# Reading a minibinder's interface through its side chains

Target, a putative acetyltransferase from Bacillaceae: MAKLQLITPNVAYEQDYKAFYQDWQDSGRAIIPSVAKDLPADFAGYVQRLNDNAQGIGLEEGIVPNSTFWLVNEENNEVLGAVNIRHQLTPYLERVGGHIGFGLRPTARGKGYAKTMLALSLKEAKSLELEKVLITCDVDNVTSEKTILKNGGRRSTDEQTEEGIIVHRFWIDL

Starting minibinder, 71 residues: MRRRRRRRLEFFKNEEEADRAEEQFPSAMNALLELIQAAGNPATDERLEAIWDEMVDLYVEIFYGDDDDVD

The site combines a target helix, running from Val142 through Leu149 and Lys150, with the loop after it, which carries Gly152, Arg154 and Arg155. The binder's first helix lies mainly against that loop, and its second against the target helix. All structures and binding effects here come from computation, with nothing measured in a laboratory.

Each trial makes replacements in the working design, the best binder so far. They carry forward only if predicted affinity increases.

## Trial 1: p.Leu33Tyr

Problem: What does an aromatic ring do at position 33, in the binder's first helix?

Solution: p.Leu33Tyr is predicted to weaken binding. Tyrosine meets the same target residues as leucine, Gly152 and Arg154, while binder Asn30 stops resting against target Arg155. The ring may be too bulky here.

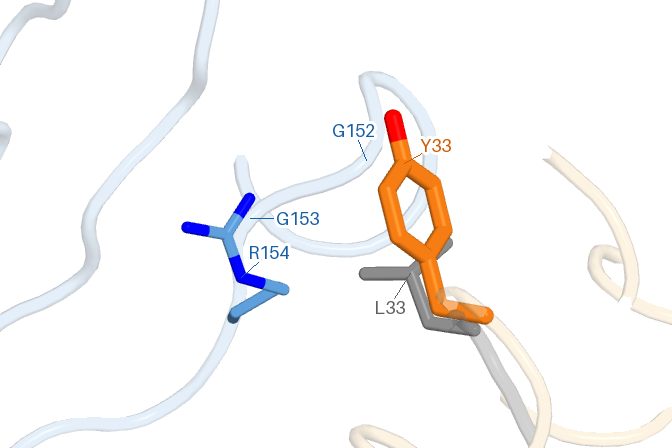
Position 33 with the old leucine in gray, the new tyrosine in orange, and target Gly152, Gly153 and Arg154 in blue. Dashes in these pictures mark polar contacts in a single prediction; the discussion ignores those that don't recur across predictions.

## Trial 2: p.Trp52Ser and p.Tyr59Lys

Problem: What happens when two aromatics in the second helix become polar?

Solution: With p.Trp52Ser and p.Tyr59Lys, predicted affinity decreases sharply, and the binder cannot be placed reliably. Trp52 had hydrogen-bonded to the backbone of target Leu149, and Tyr59 had leaned against that residue. Either loss could be responsible.

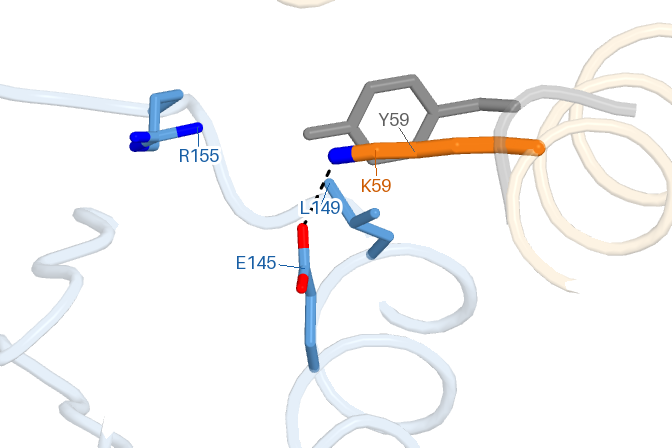
p.Tyr59Lys with target Glu145, Leu149 and Arg155.

## Trial 3: p.Leu33Gln

Problem: How does a polar side chain near leucine's size fare at position 33?

Solution: p.Leu33Gln leaves predicted affinity about the same. Glutamine keeps the contacts with target Gly152 and Arg154, although binder Val56 loses touch with target Lys146. Alongside the tyrosine result, this suggests that size matters more than polarity here.

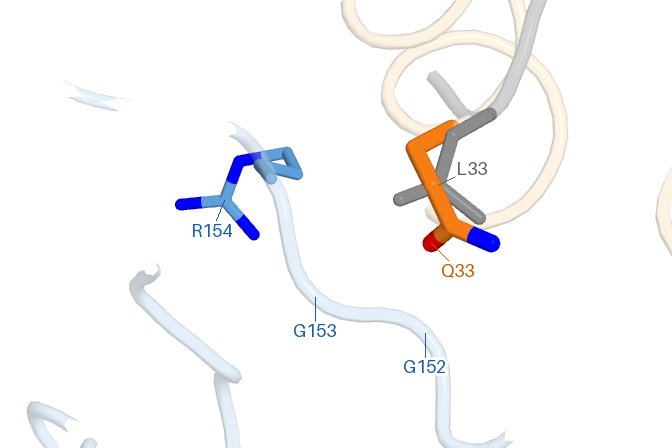
p.Leu33Gln with target Gly152, Gly153 and Arg154.

## Trial 4: p.Val70Asn and p.Asp71Gln

Problem: What do two amides do at the end of the binder's tail?

Solution: Predicted affinity hardly changes with p.Val70Asn and p.Asp71Gln. Position 70 trades target Thr143 for Arg109. Position 71, previously unengaged, forms backbone hydrogen bonds with target Gly110, Lys111 and Gly112 and touches Lys146. Contacts from a presumably mobile tail may be worth little.

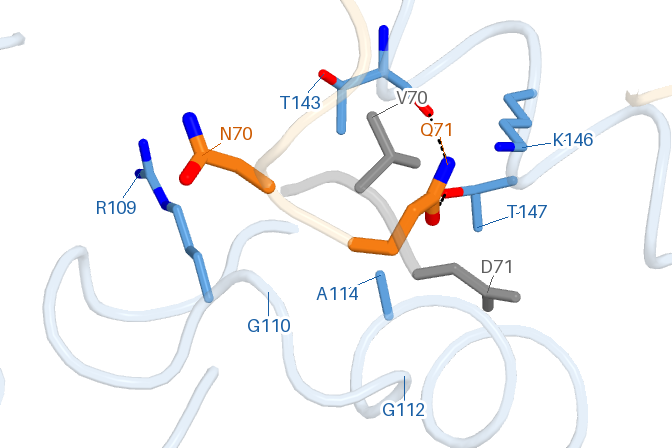
p.Val70Asn and p.Asp71Gln near target Arg109, Gly110, Gly112, Thr143 and Lys146.

## Trial 5: p.Asp53Pro and p.Tyr64Ala

Problem: How does the second helix respond to a proline and an alanine?

Solution: Together, p.Asp53Pro and p.Tyr64Ala are predicted to weaken binding greatly, leaving no dependable model of the complex. Asp53 had formed a salt bridge with target Lys115, and Tyr64 had covered Val142 and Glu145. Proline can disrupt a helix and alanine lacks a ring's reach, so either could contribute.

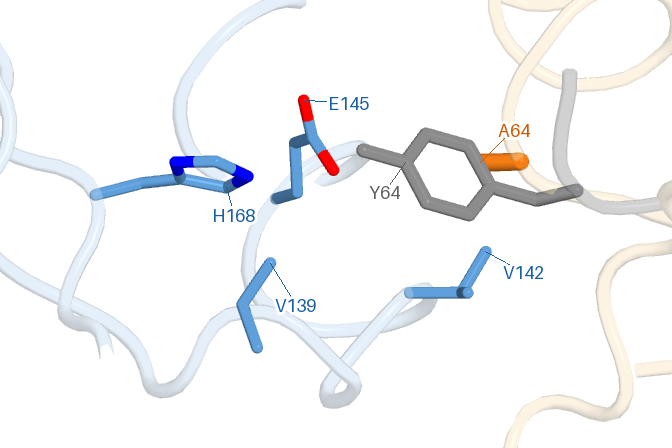
p.Tyr64Ala with target Val139, Val142, Glu145 and His168.

## Trial 6: p.Met29Ser and p.Val60Gly

Problem: What follows from shrinking one hydrophobic residue in each helix?

Solution: p.Met29Ser with p.Val60Gly brings a large decrease in predicted affinity, and the binding position becomes uncertain. Met29 had sat against target Leu149, and Val60 against Lys146. The pair removes nonpolar surface, and glycine may also loosen the helix.

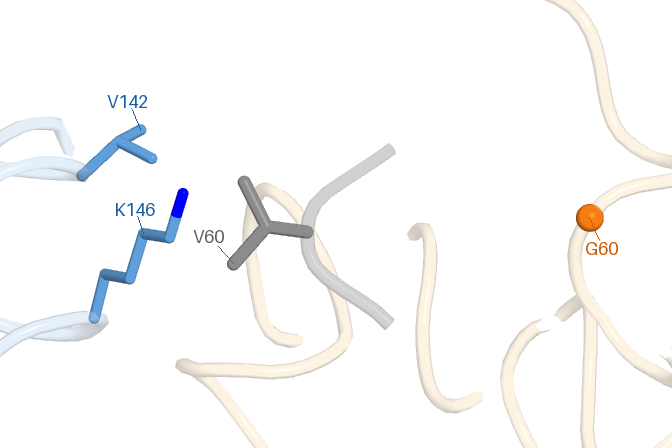
p.Val60Gly with target Val142 and Lys146, the variant overlaid on the earlier design's pose.

## Trial 7: p.Tyr59Arg and p.Asp71Glu

Problem: What comes of an arginine in the second helix and a longer acid in the tail?

Solution: Predicted affinity decreases with p.Tyr59Arg and p.Asp71Glu. Arg59 exchanges tyrosine's contact with target Leu149 for a salt bridge to Glu145, but approaches the similarly charged Arg155. Binder Trp52 settles against Leu149, Asp53 loses its bridge to target Lys115, and Glu71 only grazes Arg109. Repulsion may offset the new charge pair, though neither replacement is tested alone.

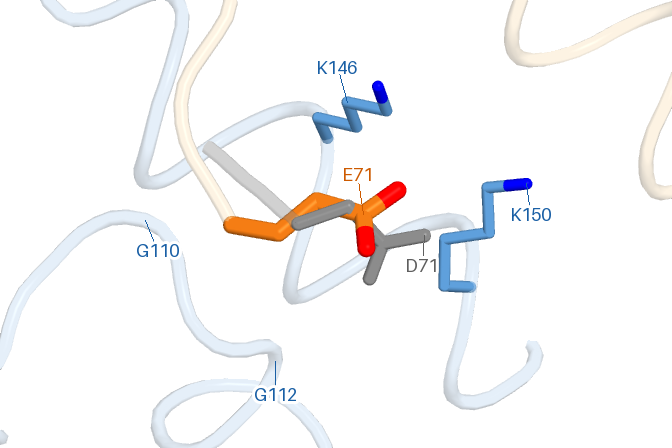
p.Asp71Glu with target Gly110, Gly112, Lys146 and Lys150.

## Trial 8: p.Glu34Asp and p.Val60Ile

Problem: What do a shorter acid in the first helix and a larger branched residue in the second do?

Solution: p.Glu34Asp and p.Val60Ile are predicted to strengthen binding, and both enter the working design. Asp34 forms a salt bridge with target Arg154, where glutamate had no lasting partner. Ile60 keeps target Lys146 and, with its extra carbon, reaches hydrophobic Val142. Binder Gln37 also hydrogen-bonds to Arg154, while Asn30 gives up its packing with Arg155. Either replacement, or both, could supply the gain.

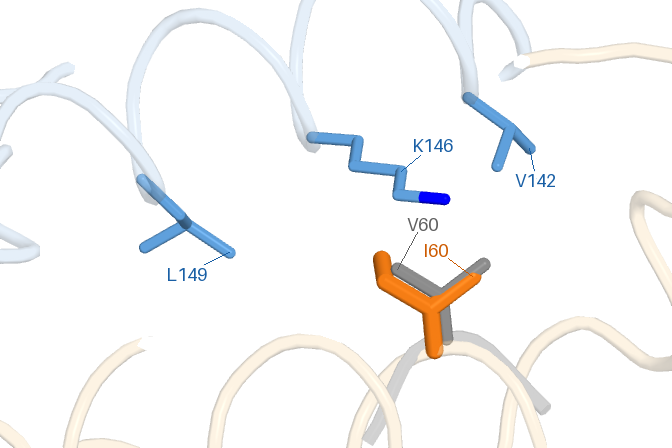
p.Val60Ile with target Val142, Lys146 and Leu149.

## Trial 9: p.Ala31Leu and p.Trp52Asn

Problem: What is the effect of enlarging first-helix position 31 while shrinking position 52?

Solution: The combination of p.Ala31Leu and p.Trp52Asn decreases predicted affinity. Position 31 has no stable target contact either way. Trp52 both hydrogen-bonded to and rested against target Leu149, which Asn52 merely brushes. Asparagine's short reach is the likelier cause, and a new backbone hydrogen bond from binder Leu33 to target Arg154 does not compensate.

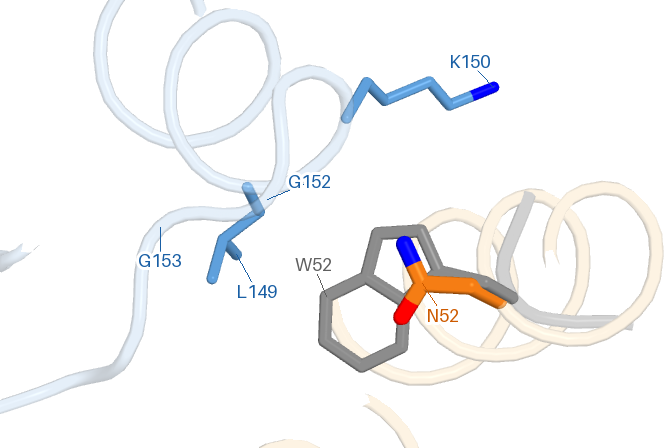
p.Trp52Asn with target Leu149, Lys150, Gly152 and Gly153.

## Trial 10: p.Ile60Met and p.Asp69Ala

Problem: How do an unbranched residue at position 60 and one less tail acid compare?

Solution: p.Ile60Met and p.Asp69Ala make little difference to predicted affinity. Methionine covers target Val142 and Lys146 as isoleucine does, suggesting that branching is optional. Position 69 stays unengaged, and binder Tyr64 loses a hydrogen bond to target Glu145.

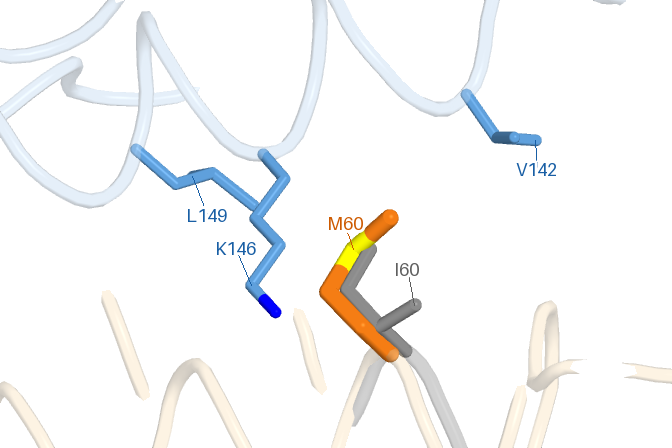
p.Ile60Met with target Val142, Lys146 and Leu149.

## Trial 11: p.Asp71Gln

Problem: What does neutralizing the last side chain do by itself?

Solution: With p.Asp71Gln alone, predicted affinity holds roughly steady. Aspartate had no consistent partner, and glutamine just skims target Arg29. The bonds seen in trial 4 do not recur, consistent with a wandering tail.

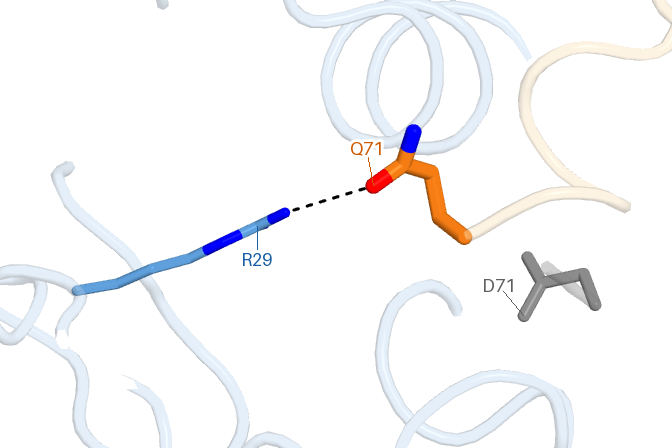
p.Asp71Gln with target Arg29, the old binder overlaid on the new pose.

## Trial 12: p.Trp52Tyr

Problem: How does a different aromatic behave at position 52?

Solution: p.Trp52Tyr increases predicted affinity and joins the working design. Tyrosine, like tryptophan, rests against target Leu149 and hydrogen-bonds to its backbone. Binder Leu33 gains a backbone hydrogen bond to target Arg154, while Asp53 loses its bridge to Lys115. The slimmer ring may fit better, but the contacts do not clearly explain the gain.

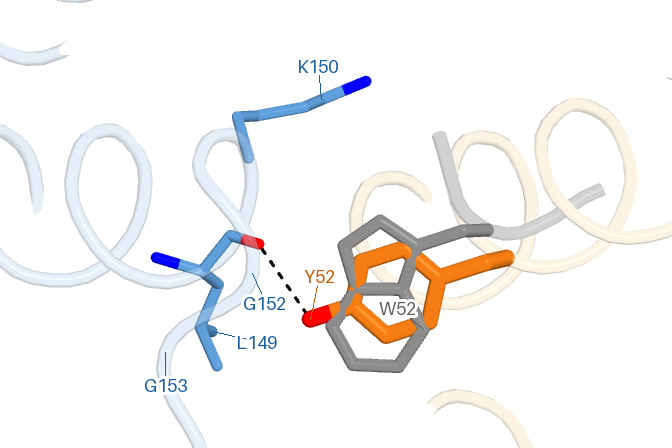
p.Trp52Tyr with target Leu149, Lys150, Gly152 and Gly153.

## Trial 13: p.Pro26Phe and p.Tyr59Lys

Problem: What happens when the first helix gains a ring and the second loses one?

Solution: p.Pro26Phe and p.Tyr59Lys are predicted to strengthen binding, and the working design takes both. Pro26 touched only target Arg155, whereas Phe26 nestles among Glu145, Leu149, Arg155, His168 and Phe170. Lys59 leaves Leu149 and forms a salt bridge with Glu145.

The binder shifts. Its Glu23 pairs with target Arg155 but nears acidic Asp158, and its Glu22 approaches target Glu145. Backbone hydrogen bonds from binder Leu33 to Arg154 and Asp53 to Lys150 disappear.

Phenylalanine plausibly takes over the hydrophobic role of Tyr59, which could explain why a positive residue at 59 fares better than in trials 2 and 7. Neither replacement is isolated, however.

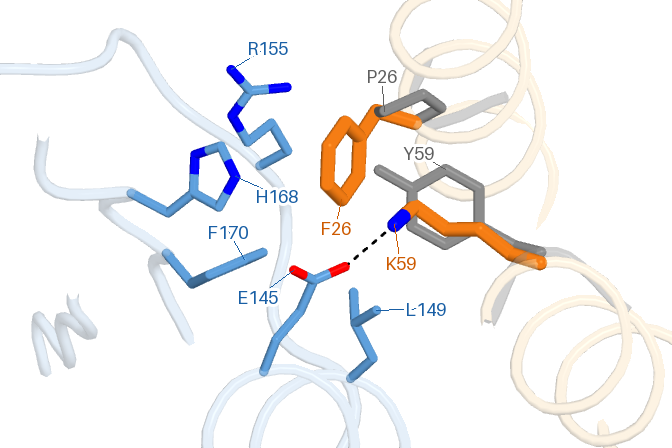
p.Pro26Phe and p.Tyr59Lys with target Glu145, Leu149, Arg155, His168 and Phe170.

## Trial 14: p.Arg5Gln

Problem: What does removing a charge from the binder's N-terminal loop do?

Solution: Predicted affinity is essentially unchanged by p.Arg5Gln. Glutamine still touches target Val142 but lacks arginine's backbone hydrogen bond with Asp140, while binder Asp53 regains one with target Lys150. The charge appears dispensable.

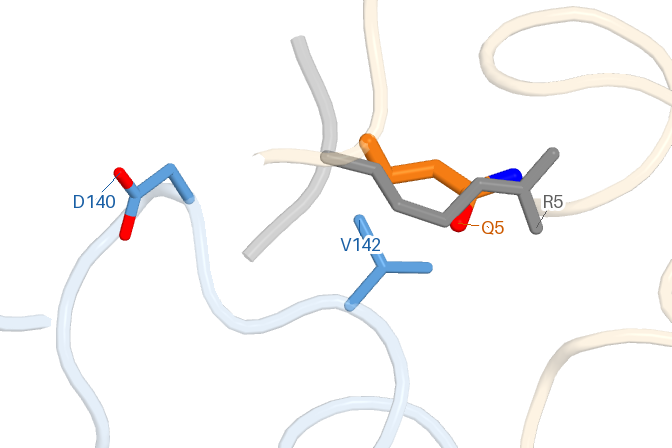
p.Arg5Gln with target Asp140 and Val142.

## Trial 15: p.Asp68Ala and p.Asp71Gln

Problem: What if the tail loses two acids at once?

Solution: p.Asp68Ala and p.Asp71Gln leave predicted affinity about level. Position 68 remains unengaged. Position 71 goes from glancing contacts with target Arg109 to Gly112 and Ala114 to equally faint ones with Gly110, Lys111 and Thr143. Binder Asp53 swaps its salt bridge and packing with target Lys150 for a backbone hydrogen bond.

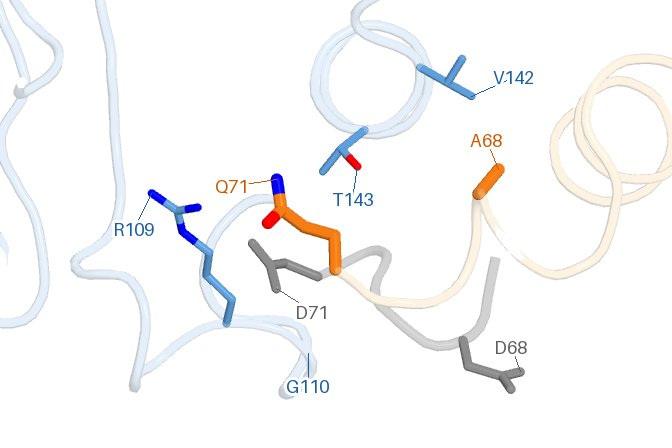
p.Asp68Ala and p.Asp71Gln with target Arg109, Gly110, Val142 and Thr143, the old binder overlaid on the new pose.

## Trial 16: p.Tyr64Phe and p.Asp71Gln

Problem: What is the effect of removing the hydroxyl at position 64 along with the last acid?

Solution: No clear change in predicted affinity follows p.Tyr64Phe and p.Asp71Gln. Phenylalanine preserves the contact with target Val142, so the ring seems sufficient. Gln71 loses its faint target contacts, and binder Asp53 recovers its backbone hydrogen bond to target Lys150.

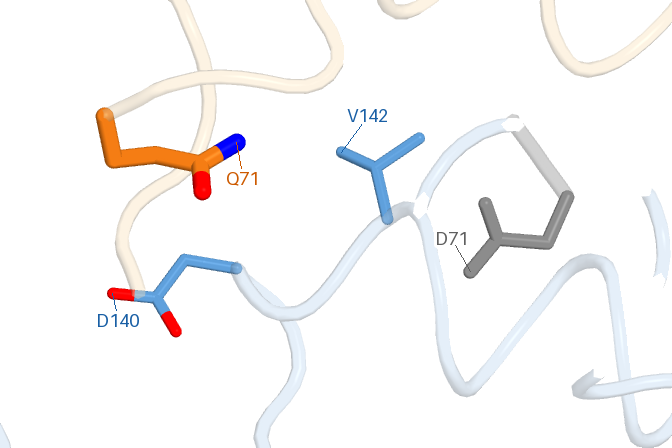
p.Asp71Gln with target Asp140 and Val142, the old binder overlaid on the new pose.

## Trial 17: p.Tyr52Met

Problem: How does a flexible hydrophobic side chain do at position 52?

Solution: p.Tyr52Met is predicted to weaken binding. Methionine cannot donate tyrosine's side-chain hydrogen bond and keeps no steady hold on target Leu149. The binder shifts, and restoring the bridge from its Asp53 to target Lys115 does not make up the loss. This position appears to need both a ring and a donor.

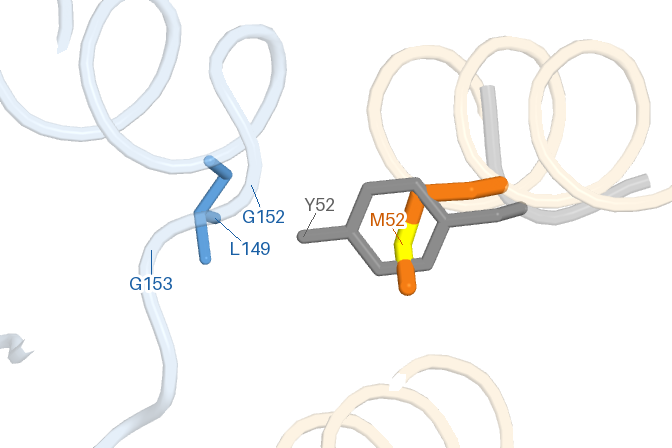
p.Tyr52Met with target Leu149, Gly152 and Gly153.

## Trial 18: p.Gln37Asp and p.Asp71Gln

Problem: What results from adding an acid to the first helix and removing one from the tail?

Solution: With p.Gln37Asp and p.Asp71Gln, predicted affinity stays much the same. Gln37 lightly touched target Arg154 and Asp173. Aspartate pairs with the first but sits near the second's negative charge, so the effects may cancel. Gln71 only grazes target Arg109. Binder Leu33 and Asp53 gain backbone hydrogen bonds to target Arg154 and Lys150, respectively, while Asn30 loses one to Arg154.

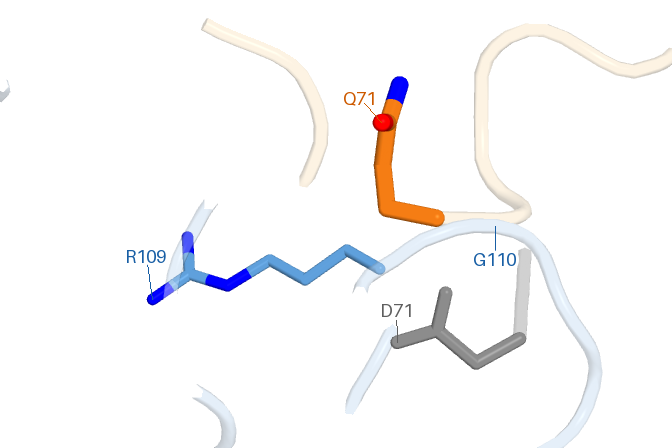
p.Asp71Gln with target Arg109 and Gly110, the old binder overlaid on the new pose.

## The final design

The best design overall comes from trial 13 and carries p.Pro26Phe, p.Glu34Asp, p.Trp52Tyr, p.Tyr59Lys and p.Val60Ile. Its predicted affinity is far higher than the starting binder's, and its interface is modelled with confidence.

Final sequence: MRRRRRRRLEFFKNEEEADRAEEQFFSAMNALLDLIQAAGNPATDERLEAIYDEMVDLKIEIFYGDDDDVD

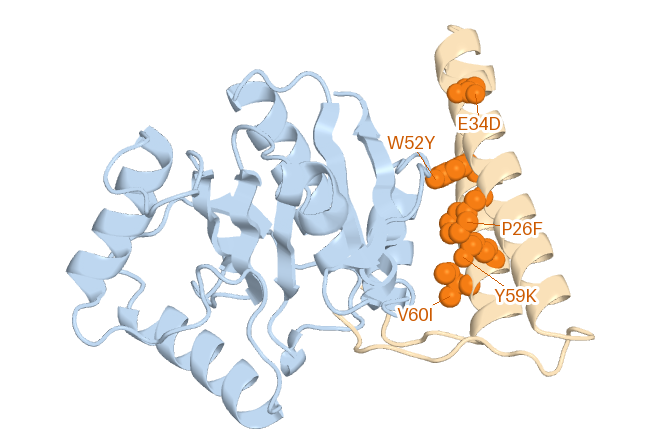
The final complex, with the target in pale blue, the binder in pale orange, and side chains that differ from the start as orange spheres.

## What this target wants

The predictions favor a binder that surrounds target Leu149. The clearest preference is at binder position 52, for an aromatic that hydrogen-bonds to the target backbone, with tyrosine ahead of tryptophan. Phe26, Met29 and Val56 complete the cluster, and Phe26 extends it to target His168 and Phe170. Target Val142 is well served by isoleucine or methionine at binder position 60 and an aromatic at 64. Position 33 suits a medium side chain, leucine or glutamine.

Around this core, the favored design matches charges: binder Asp34 with target Arg154, Glu23 with Arg155, Asp53 and Asp57 with Lys150, and Asp57 with Lys146. Binder Lys59 pairs with target Glu145, but is favored only in the company of Phe26. Binder Asn30 adds hydrogen bonds along the target loop.

The predictions argue against tyrosine at 33 and small or non-aromatic residues at 52. Judging from paired replacements, they also discourage proline or glycine in the second helix and trimming hydrophobic contact residues. Salt bridges placed beside a like charge bring no reliable predicted gain, and neither does reworking the binder's ends.